# Nanobody binding to the tail terminator

The nanobody covers a patch of the tail terminator made of one face of a helix, a short hydrophobic strand and the loops around it, with charged and polar groups along the edges.

Target sequence: MSSTFTAGMAFKKALFEAIKAIMAEIADTENVLVAPGMPGSFQPDEIIAVTALEVQQDFATMGNLRTREETLTVTVVFSCLIGGDETQELPAQERAFELLGRVERHVRMVDTTLGGVVRQCLLTGVQTDGQTPEEYLQAGRGVDVTATFTAQNRVRG

Starting nanobody: QVQLVESGGGLVQAGGSLRLSCAASGFTGEILLVAWYRQAPGKEREWVAAILAKNDYTRYADSVKGRFTISRDNAKNTVYLQMNSLKPEDTAVYYCNVQEEISVDSMGEYWGQGTQVTVSA

Here is the predicted structure of the unmutated complex.
């Protein structure tokens, strides 16, 4: 039974399943780990972590008070680790952006409603420090690229 | 309840072989990956090998490549670490680690109690 309170978890689940399907489509990405959070003790070579969900609902300003507009935001971290020295930081960042690009292209060009779960889903932000986090350095060079996917939805009472 | 039971450790001479097992049970979600770690006395725990549950893709630490092989048997729900050409430097407690996708919003991480491997010169 779907919640009438928010589509937030449905959005996160739909995005998570879409990313898993996208990565499984071709051999180049079939080994990417897609997970609901960063693994605790192990840093895989390539991971896409679907993490934070934020739900923002707006008061009805005119008309039907049982209807609310909501903005749903999911944070997705693209992390790629390449063995070697600092010369691998740019290649690691490029790989992370490549994976992000495949997801973004799918959302923009193939299924902007994620199978009708939301009215529209778009990439709205990308952030990276451009350098390897300290905890990765003994394994190589890896750059975390944090993406924000935002969806609009309407909730009726 | 999730349980990881490690076995196969022991004392072996340099150049010898051992096969470690990690038997896993009690998971409610999907296993994402299984890894082996080791910790020598006075040292920090280090990653040794990993296998992705989805397609059995394997990774190894440089120090064990070519000597260790991780594999699994789905019928027995068991992951193995075959350790060949053992060196005194491989002496450590070996731990099995499992990462589980419980739900779209929840992961589990589990550790075994460890099994001692001692390699004599």
């Amino acid at each position: 039974m779907s919640s009438t309170f928010t589509a937030g978890m449905a959005f996160k689940k739909a995005l998570f399943e879409a990313i898993k399907a996208i990565m499984a489509e071709i051999a180049d990405t079939e080994n990417v780990l897609v997970a609901p959070g960063m693994p605790g003790s192990f840093q895989p070579d390539e991971i896409i972590a679907v993490t934070a969900l934020e739900v923002q609902q707006d008061f009805a300003t005119m008309g039907n008070l049982r209807t609310r507009e909501e903005t749903l935001t999911v944070t997705v971290v693209f992390s790629c680790l390449i063995g070697g020295d600092e010369t691998q930081e740019l290649p690691a960042q490029e790989r992370a952006f490549e994976l992000l690009g495949r997801v973004e292209r799918h959302v923009r060009m193939v299924d902007t409603t994620l199978g009708g779960v939301v009215r529209q889903c778009l990439l709205t932000g990308v952030q990276t420090d451009g350098q390897t986090p300290e905890e990765y350095l003994q394994a190589g060079r890896g750059v975390d690229v944090t993406a924000t996917f935002t969806a609009q939805n309407r909730v009726r009472g | 309840q999730v349980q990881l039971v490690e076995s196969g450790g022991g004392l072996v001479q340099a150049g010898g072989s051992l096969r470690l097992s990690c038997a896993a049970s009690g998971f409610t979600g999907e296993i994402l990956l299984v890894a082996w770690y080791r910790q020598a006395p006075g040292k920090e725990r280090e990653w040794v090998a990993a296998i992705l549950a989805k397609n059995d893709y394997t990774r190894y630490a440089d120090s064990v490549k070519g000597r260790f092989t991780i594999s699994r048997d789905n019928a027995k729900n068991t992951v193995y670490l075959q350790m060949n050409s053992l060196k005194p430097e491989d002496t450590a407690v070996y731990y099995c680690n499992v990462q589980e996708e419980i739900s779209v919003d929840s992961m589990g991480e589990y550790w075994g109690q460890g099994t001692q491997v001692t390699v004599s010169a």

All structures and changes in binding described here come from computation, not experiment. Residues are numbered sequentially along each chain, without an antibody numbering scheme. Each step mutates the best design so far, and CDR1, CDR2 and CDR3 are the nanobody's binding loops.

## CDR3 at the helix and central loop

Step 1, Glu101Ile, leaves the modelled interaction about as strong as before. Glutamate lies against target Phe16 and Pro36 and forms a salt bridge with target Lys20, whereas isoleucine keeps only the proline contact. The bridge therefore seems dispensable, but the mutation is not kept.

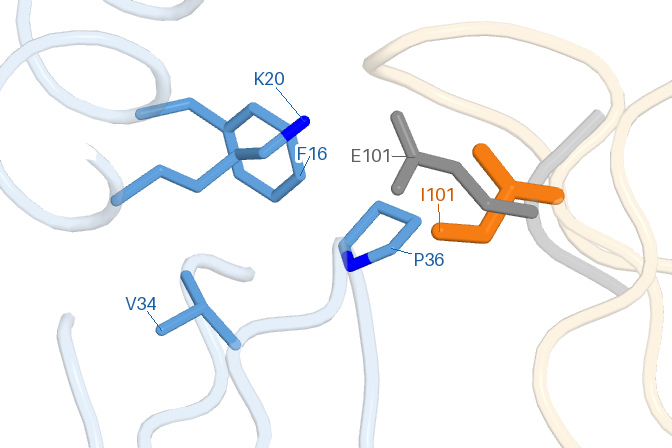
Glu101Ile near target Phe16, Lys20 and Pro36, with the old side chain gray, the new one orange and target residues blue. These views use one predicted model apiece and draw its polar contacts as dashes; the text counts only contacts that most of the models share.

Met107Leu, in step 2, makes no real difference to the modelled interaction. Both hydrophobic side chains cover target Pro36 and Gly37, and leucine trades target Ala35 for Pro39, apparently an even exchange. The binder keeps Met107.

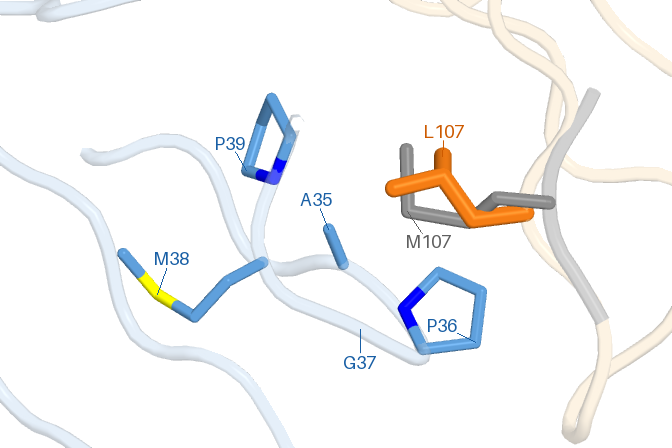
Met107Leu beside target Ala35 through Pro39.

## CDR2 and CDR1 near target Asp45

With Leu52Lys in step 3, the modelled interaction gets much stronger. Leucine simply rests on target Asn31, while lysine hydrogen-bonds to that residue's backbone and forms a salt bridge with target Asp45. Binder Tyr37 and Trp47 also gain hydrogen bonds to target Gln43, as binder Leu33 and Trp47 leave target Phe42. Leucine may fit this polar spot poorly, so both its removal and the new bonds could contribute. The mutation is carried forward.

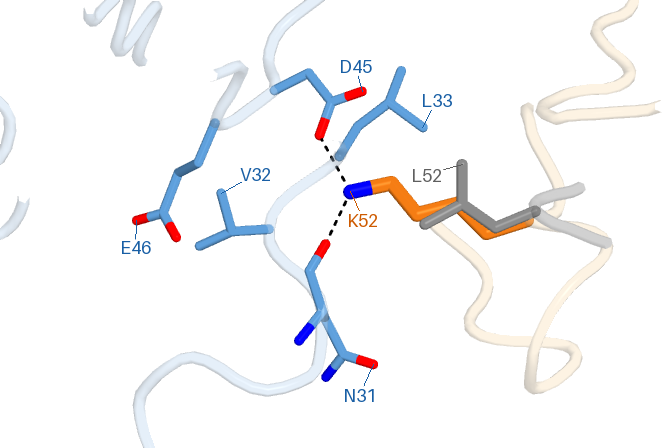
Leu52Lys with target Asn31, Leu33 and Asp45.

Step 4 tries Leu33Thr, and the modelled interaction holds level. Either side chain only grazes the target near Gln43, which may explain the tolerance. A hydrogen bond to that glutamine passes from binder Tyr37 to Arg59. The binder retains Leu33.

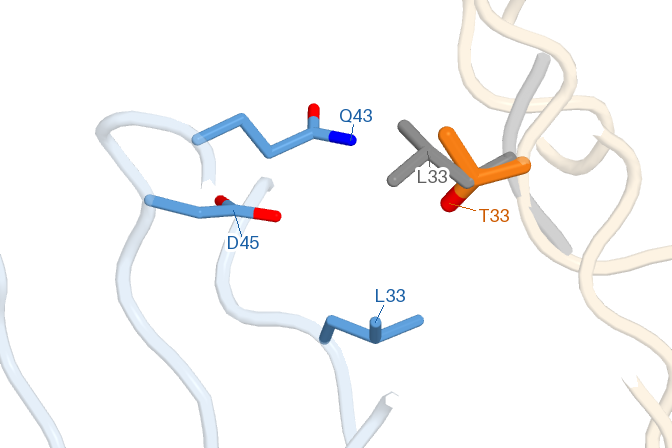
Binder Leu33Thr facing target Leu33, Gln43 and Asp45.

## Across the binding loops

Step 5 combines Leu33Phe, Tyr57Leu and Glu101Pro, and the modelled interaction becomes far weaker. Previously, binder Tyr57 lay on target Asn31 and binder Glu101 reached the helix; now the nanobody cannot be placed reliably. Proline may distort CDR3, but no mutation can be singled out, and all are dropped.

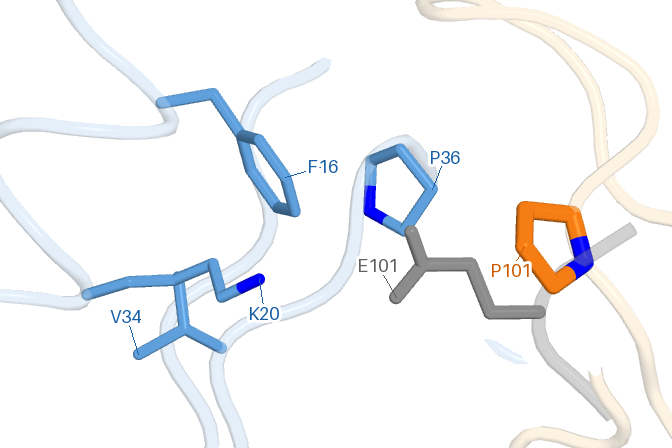
Glu101Pro near target Phe16, Lys20 and Pro36.

Lys54Gly, Gln99Ser and Glu101Tyr together weaken the modelled interaction in step 6. Glycine loses a marginal contact with target Ala24, serine hardly reaches target Pro39 where glutamine packed, and tyrosine covers target Phe16 and Pro36 without the Lys20 salt bridge. Several small losses may add up, and the set is discarded.

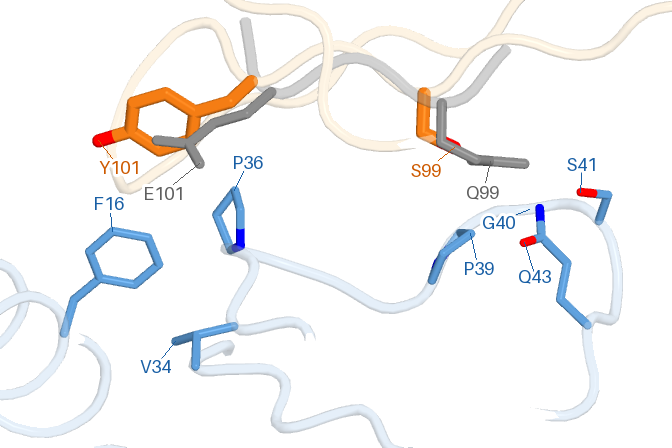
Glu101Tyr and Gln99Ser with target Phe16, Pro36 and Pro39.

In step 7, Glu101Thr, Val104Glu and Met107Asn give a much weaker modelled interaction and are not kept. The original side chains cover target Phe16 and the stretch from Ala35 to Gly37, while the variant has no dependable placement. These polar replacements plausibly suit that largely nonpolar surface badly, though their separate effects are unknown.

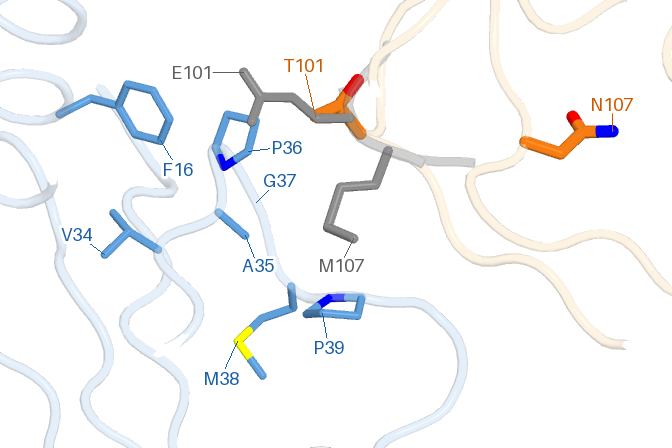
Glu101Thr and Met107Asn with target Phe16 and Val34 through Pro39.

## The strand and its polar border

Step 8 is Lys52Arg, and the modelled interaction is essentially unchanged. Arginine preserves the bond to the target's Asn31 backbone and the bridge to its Asp45, as expected of another long, positive side chain. Added packing against target Leu33 brings no evident benefit, so binder Lys52 stays.

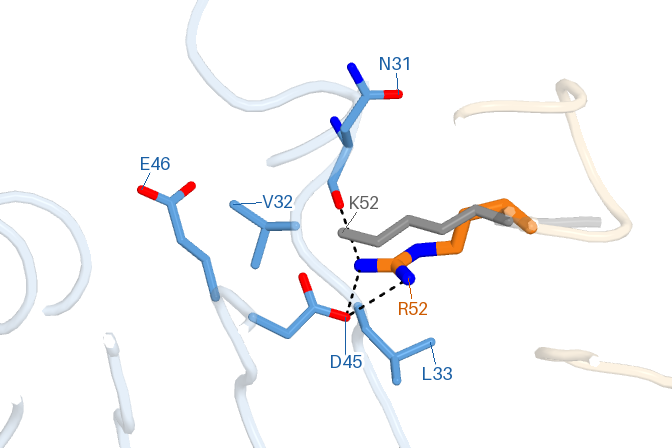
Lys52Arg with target Asn31, Leu33 and Asp45.

Leu32Asn, step 9, weakens the modelled interaction sharply and is rejected. Leucine sits on target Leu33 and Ala35, and with asparagine no trustworthy complex emerges. Since the two side chains are similar in size, the likely cause is a polar amide replacing a hydrophobic contact on the strand.

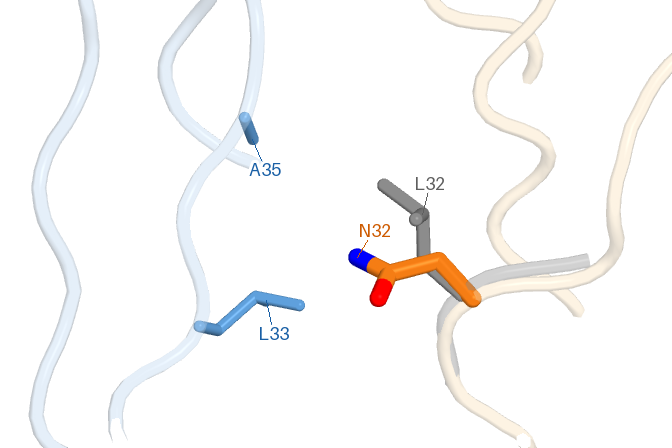
Leu32Asn, overlaid on the earlier design's pose, beside target Leu33 and Ala35.

Step 10 brings Tyr57Leu, Arg59Glu and Met107Gln, leaving the modelled interaction far weaker. The variant's position is too uncertain to assign contacts. Binder Arg59 had paired with target Asp45, so glutamate could be repelled there, but the side chains covering target Asn31 and Pro36 change as well. None is retained.

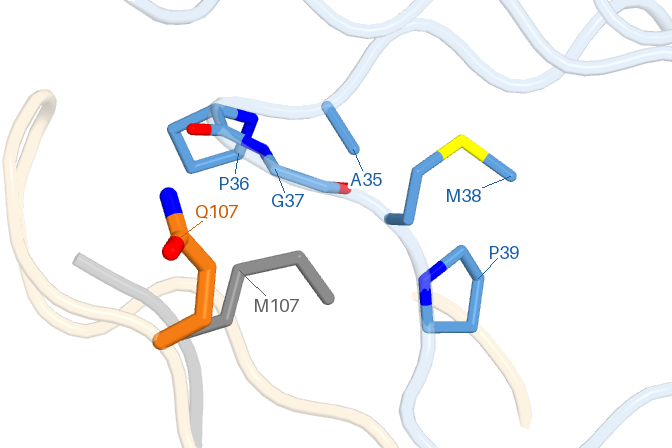
Met107Gln, overlaid on the earlier design's pose, beside target Ala35 through Pro39.

## Around the target's central loop

After Ala35Val in step 11, the modelled interaction is much weaker. Alanine only brushes target Gln43, whereas valine meets target Phe42, as binder Trp47 and Ala50 now do. Binder Tyr37 and Trp47 lose their hydrogen bonds to target Gln43. The extra bulk may force a less favorable fit of this loop, and alanine stays.

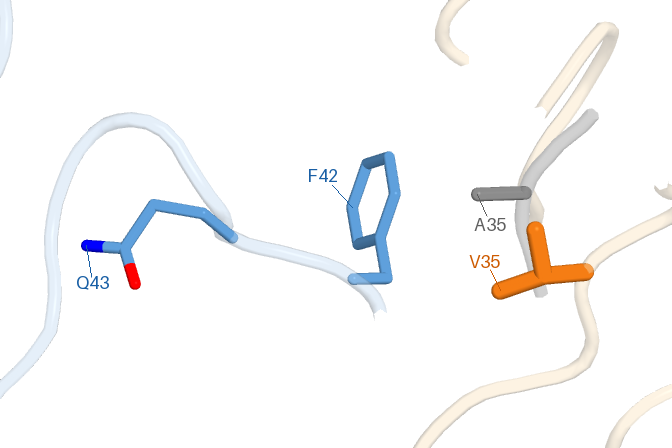
Ala35Val next to target Phe42 and Gln43.

Step 12, Lys52Val, strengthens the modelled interaction. Valine gives up lysine's bonds to target Asn31 and Asp45 and makes no lasting contact itself. Binder Leu33 now settles against target Leu33, Pro39 and Phe42, while binder Tyr37 and Trp47 release target Gln43. The gain may thus be indirect, through neighboring hydrophobic packing, and neither the salt bridge nor those glutamine contacts appear essential. Valine is carried forward.

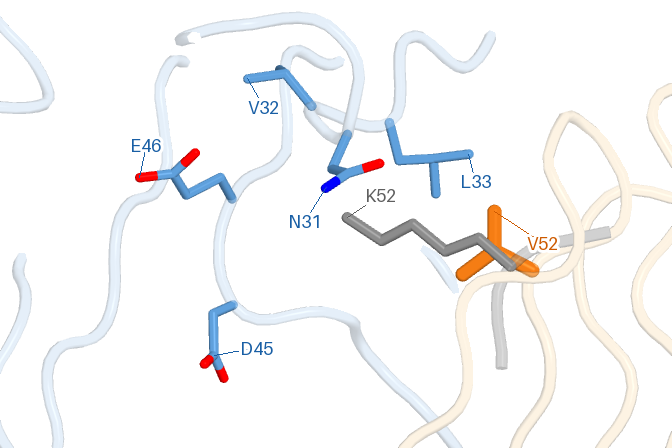
Lys52Val with target Asn31, Leu33 and Asp45.

Val52Lys, Gln99Leu and Ser106Lys arrive together in step 13, and the modelled interaction grows stronger. Binder Lys52 regains its bonds to target Asn31 and Asp45, and binder Leu33 loses its recent packing. Binder Leu99 stays on target Pro39 without glutamine's backbone hydrogen bonds to target Gly40 and Phe42, while position 106 skims target Pro36 before and after. Leucine against proline is a plausible hydrophobic match, but its share is not isolated. All three are kept.

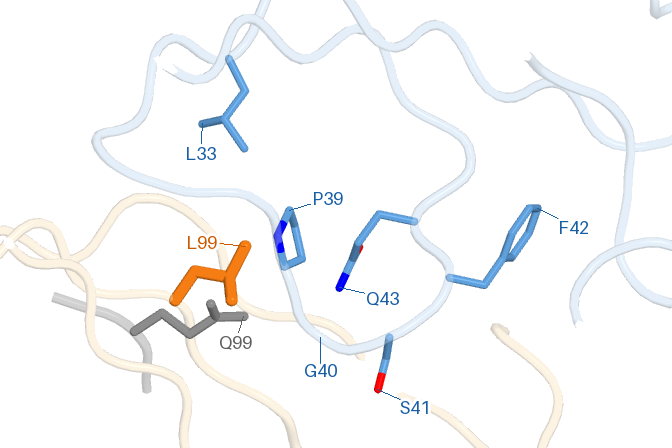
Gln99Leu with target Leu33 and Pro39 through Gln43.

Step 14 adds Ala53Ile, Thr58Pro and Met107Leu, yielding a stronger modelled interaction. Positions 53 and 58 have no stable target contact in either form, and binder Leu107 retains target Pro36, Gly37 and Pro39 but loses Met38. New hydrogen bonds join binder Asn55 to the target's Glu30 backbone and binder Asn97 to target Ser41. Met107Leu was neutral alone in an earlier background, so reshaping of CDR2 may contribute. This becomes the best design so far.

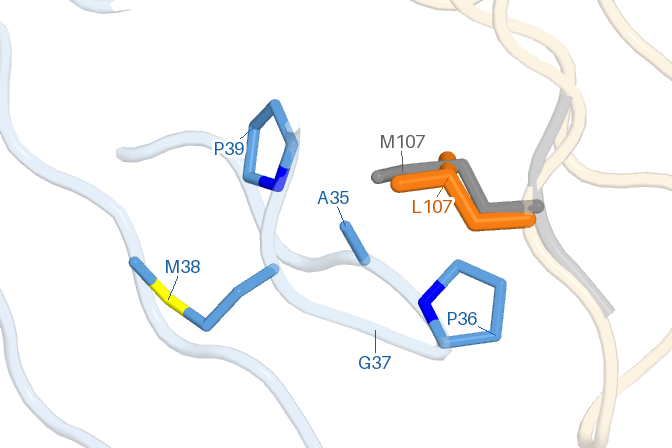
Met107Leu against target Pro36, Gly37, Met38 and Pro39.

## The tip of CDR3

With Val104Glu in step 15, the modelled interaction gets weaker. Valine nestles against target Lys12, Lys13 and Phe16. Glutamate keeps the latter two contacts but brings its negative charge close to target Glu17. Repulsion probably outweighs any attraction to the lysines, and valine remains.

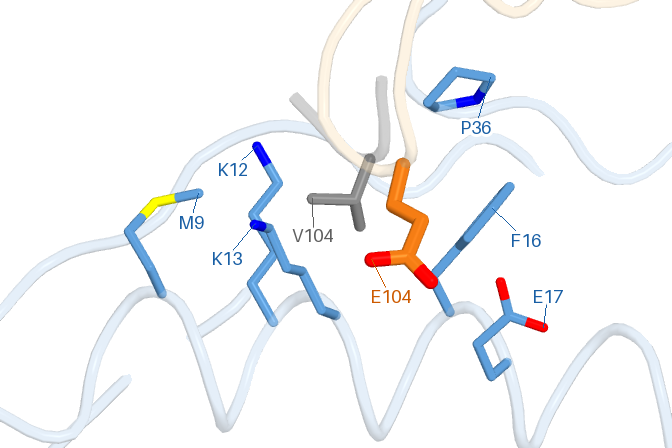
Val104Glu among target Lys12, Lys13, Phe16 and Glu17.

Step 16, Ser103Val, weakens the modelled interaction and is dropped. Both side chains scarcely reach target Pro36, so local contacts do not explain the result. Farther away, binder Tyr37, Trp47 and Arg59 lose packing against target Ser41, Gln43 and Asp45, respectively.

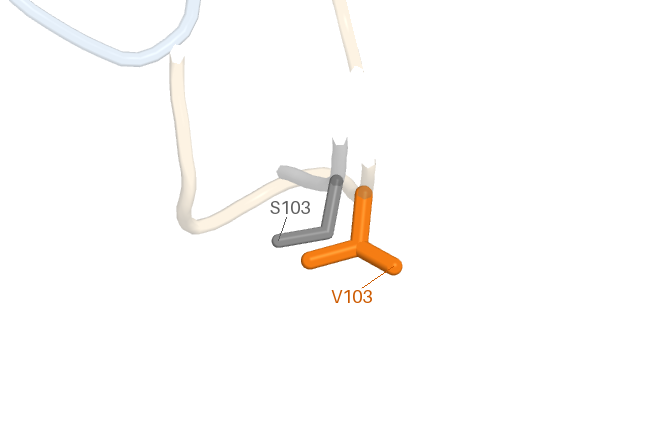
Ser103Val, with no target residue near enough to draw.

## CDR1 and CDR2 around target Asn31

Leu32Phe, Tyr57Phe and Arg59Tyr make up step 17, and the modelled interaction weakens greatly. No reliable arrangement of the complex is found. Phenylalanine may be too large where binder Leu32 meets the strand, and tyrosine cannot replace arginine's salt bridge to target Asp45. The causes cannot be separated, and the set is discarded.

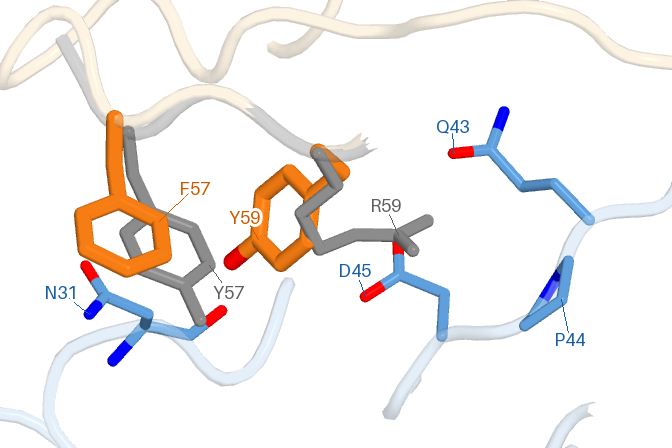
Arg59Tyr and Tyr57Phe, overlaid on the earlier design's pose, with target Asn31, Gln43, Pro44 and Asp45.

In step 18, Leu33Ala, Asn55Lys and Tyr57Leu make the modelled interaction far weaker. Alanine loses leucine's faint contacts, and lysine leans on target Glu30 without asparagine's hydrogen bonds to target Glu30 and Asn31. Binder Leu57 still touches target Asn31. The lost bonds may matter, although every combination containing Tyr57Leu fares badly. These mutations are not kept.

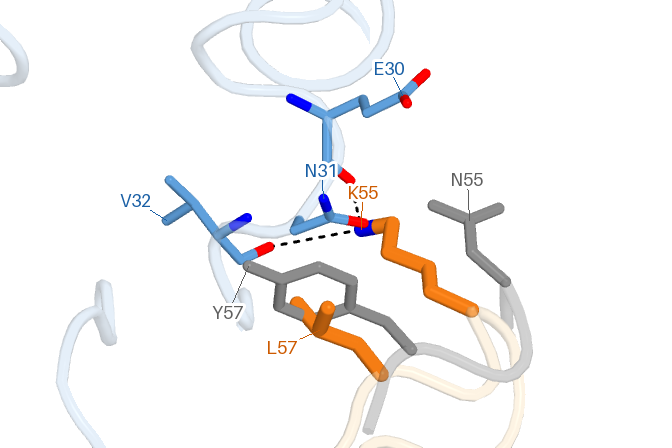
Asn55Lys and Tyr57Leu with target Glu30, Asn31 and Val32.

## The whole interface

The best design overall comes from step 14, with a modelled interaction much stronger than at the start. It carries Leu52Lys, Ala53Ile, Thr58Pro, Gln99Leu, Ser106Lys and Met107Leu.

Final nanobody: QVQLVESGGGLVQAGGSLRLSCAASGFTGEILLVAWYRQAPGKEREWVAAIKIKNDYPRYADSVKGRFTISRDNAKNTVYLQMNSLKPEDTAVYYCNVLEEISVDKLGEYWGQGTQVTVSA

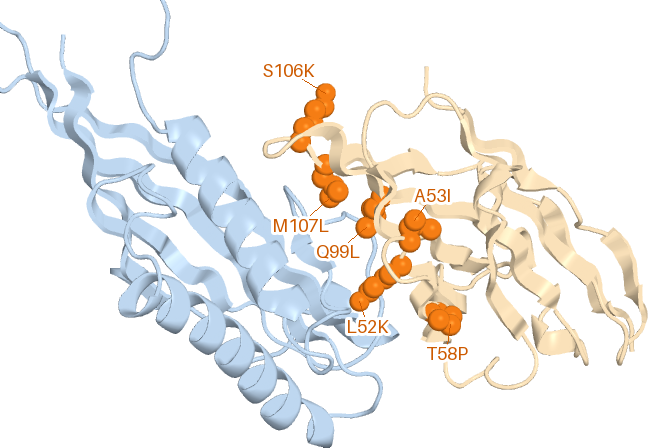
The final complex, with the target pale blue, the binder pale orange and side chains that differ from the start as orange spheres.

The predictions favor aliphatic side chains over the target's nonpolar surface: binder Leu32 on the strand, Val104 beside target Phe16, and leucine or methionine at 107 over target Pro36. Binder Leu99 on target Pro39 fits this pattern, though it is never tested alone.

At the polar border, the favored design holds target Asn31 with binder Asn55 and Tyr57, and target Asp45 with binder Arg59, although the evidence comes from combined mutations. Binder position 52 does better with lysine, arginine or valine than with leucine, so charge there is optional. Binder Tyr37, Trp47 and Glu109, never mutated, grip the target loop from Pro39 to Pro44.

The predictions argue against a polar side chain at binder position 32, added bulk at 35, valine at 103, and a negative charge at 104, next to target Glu17.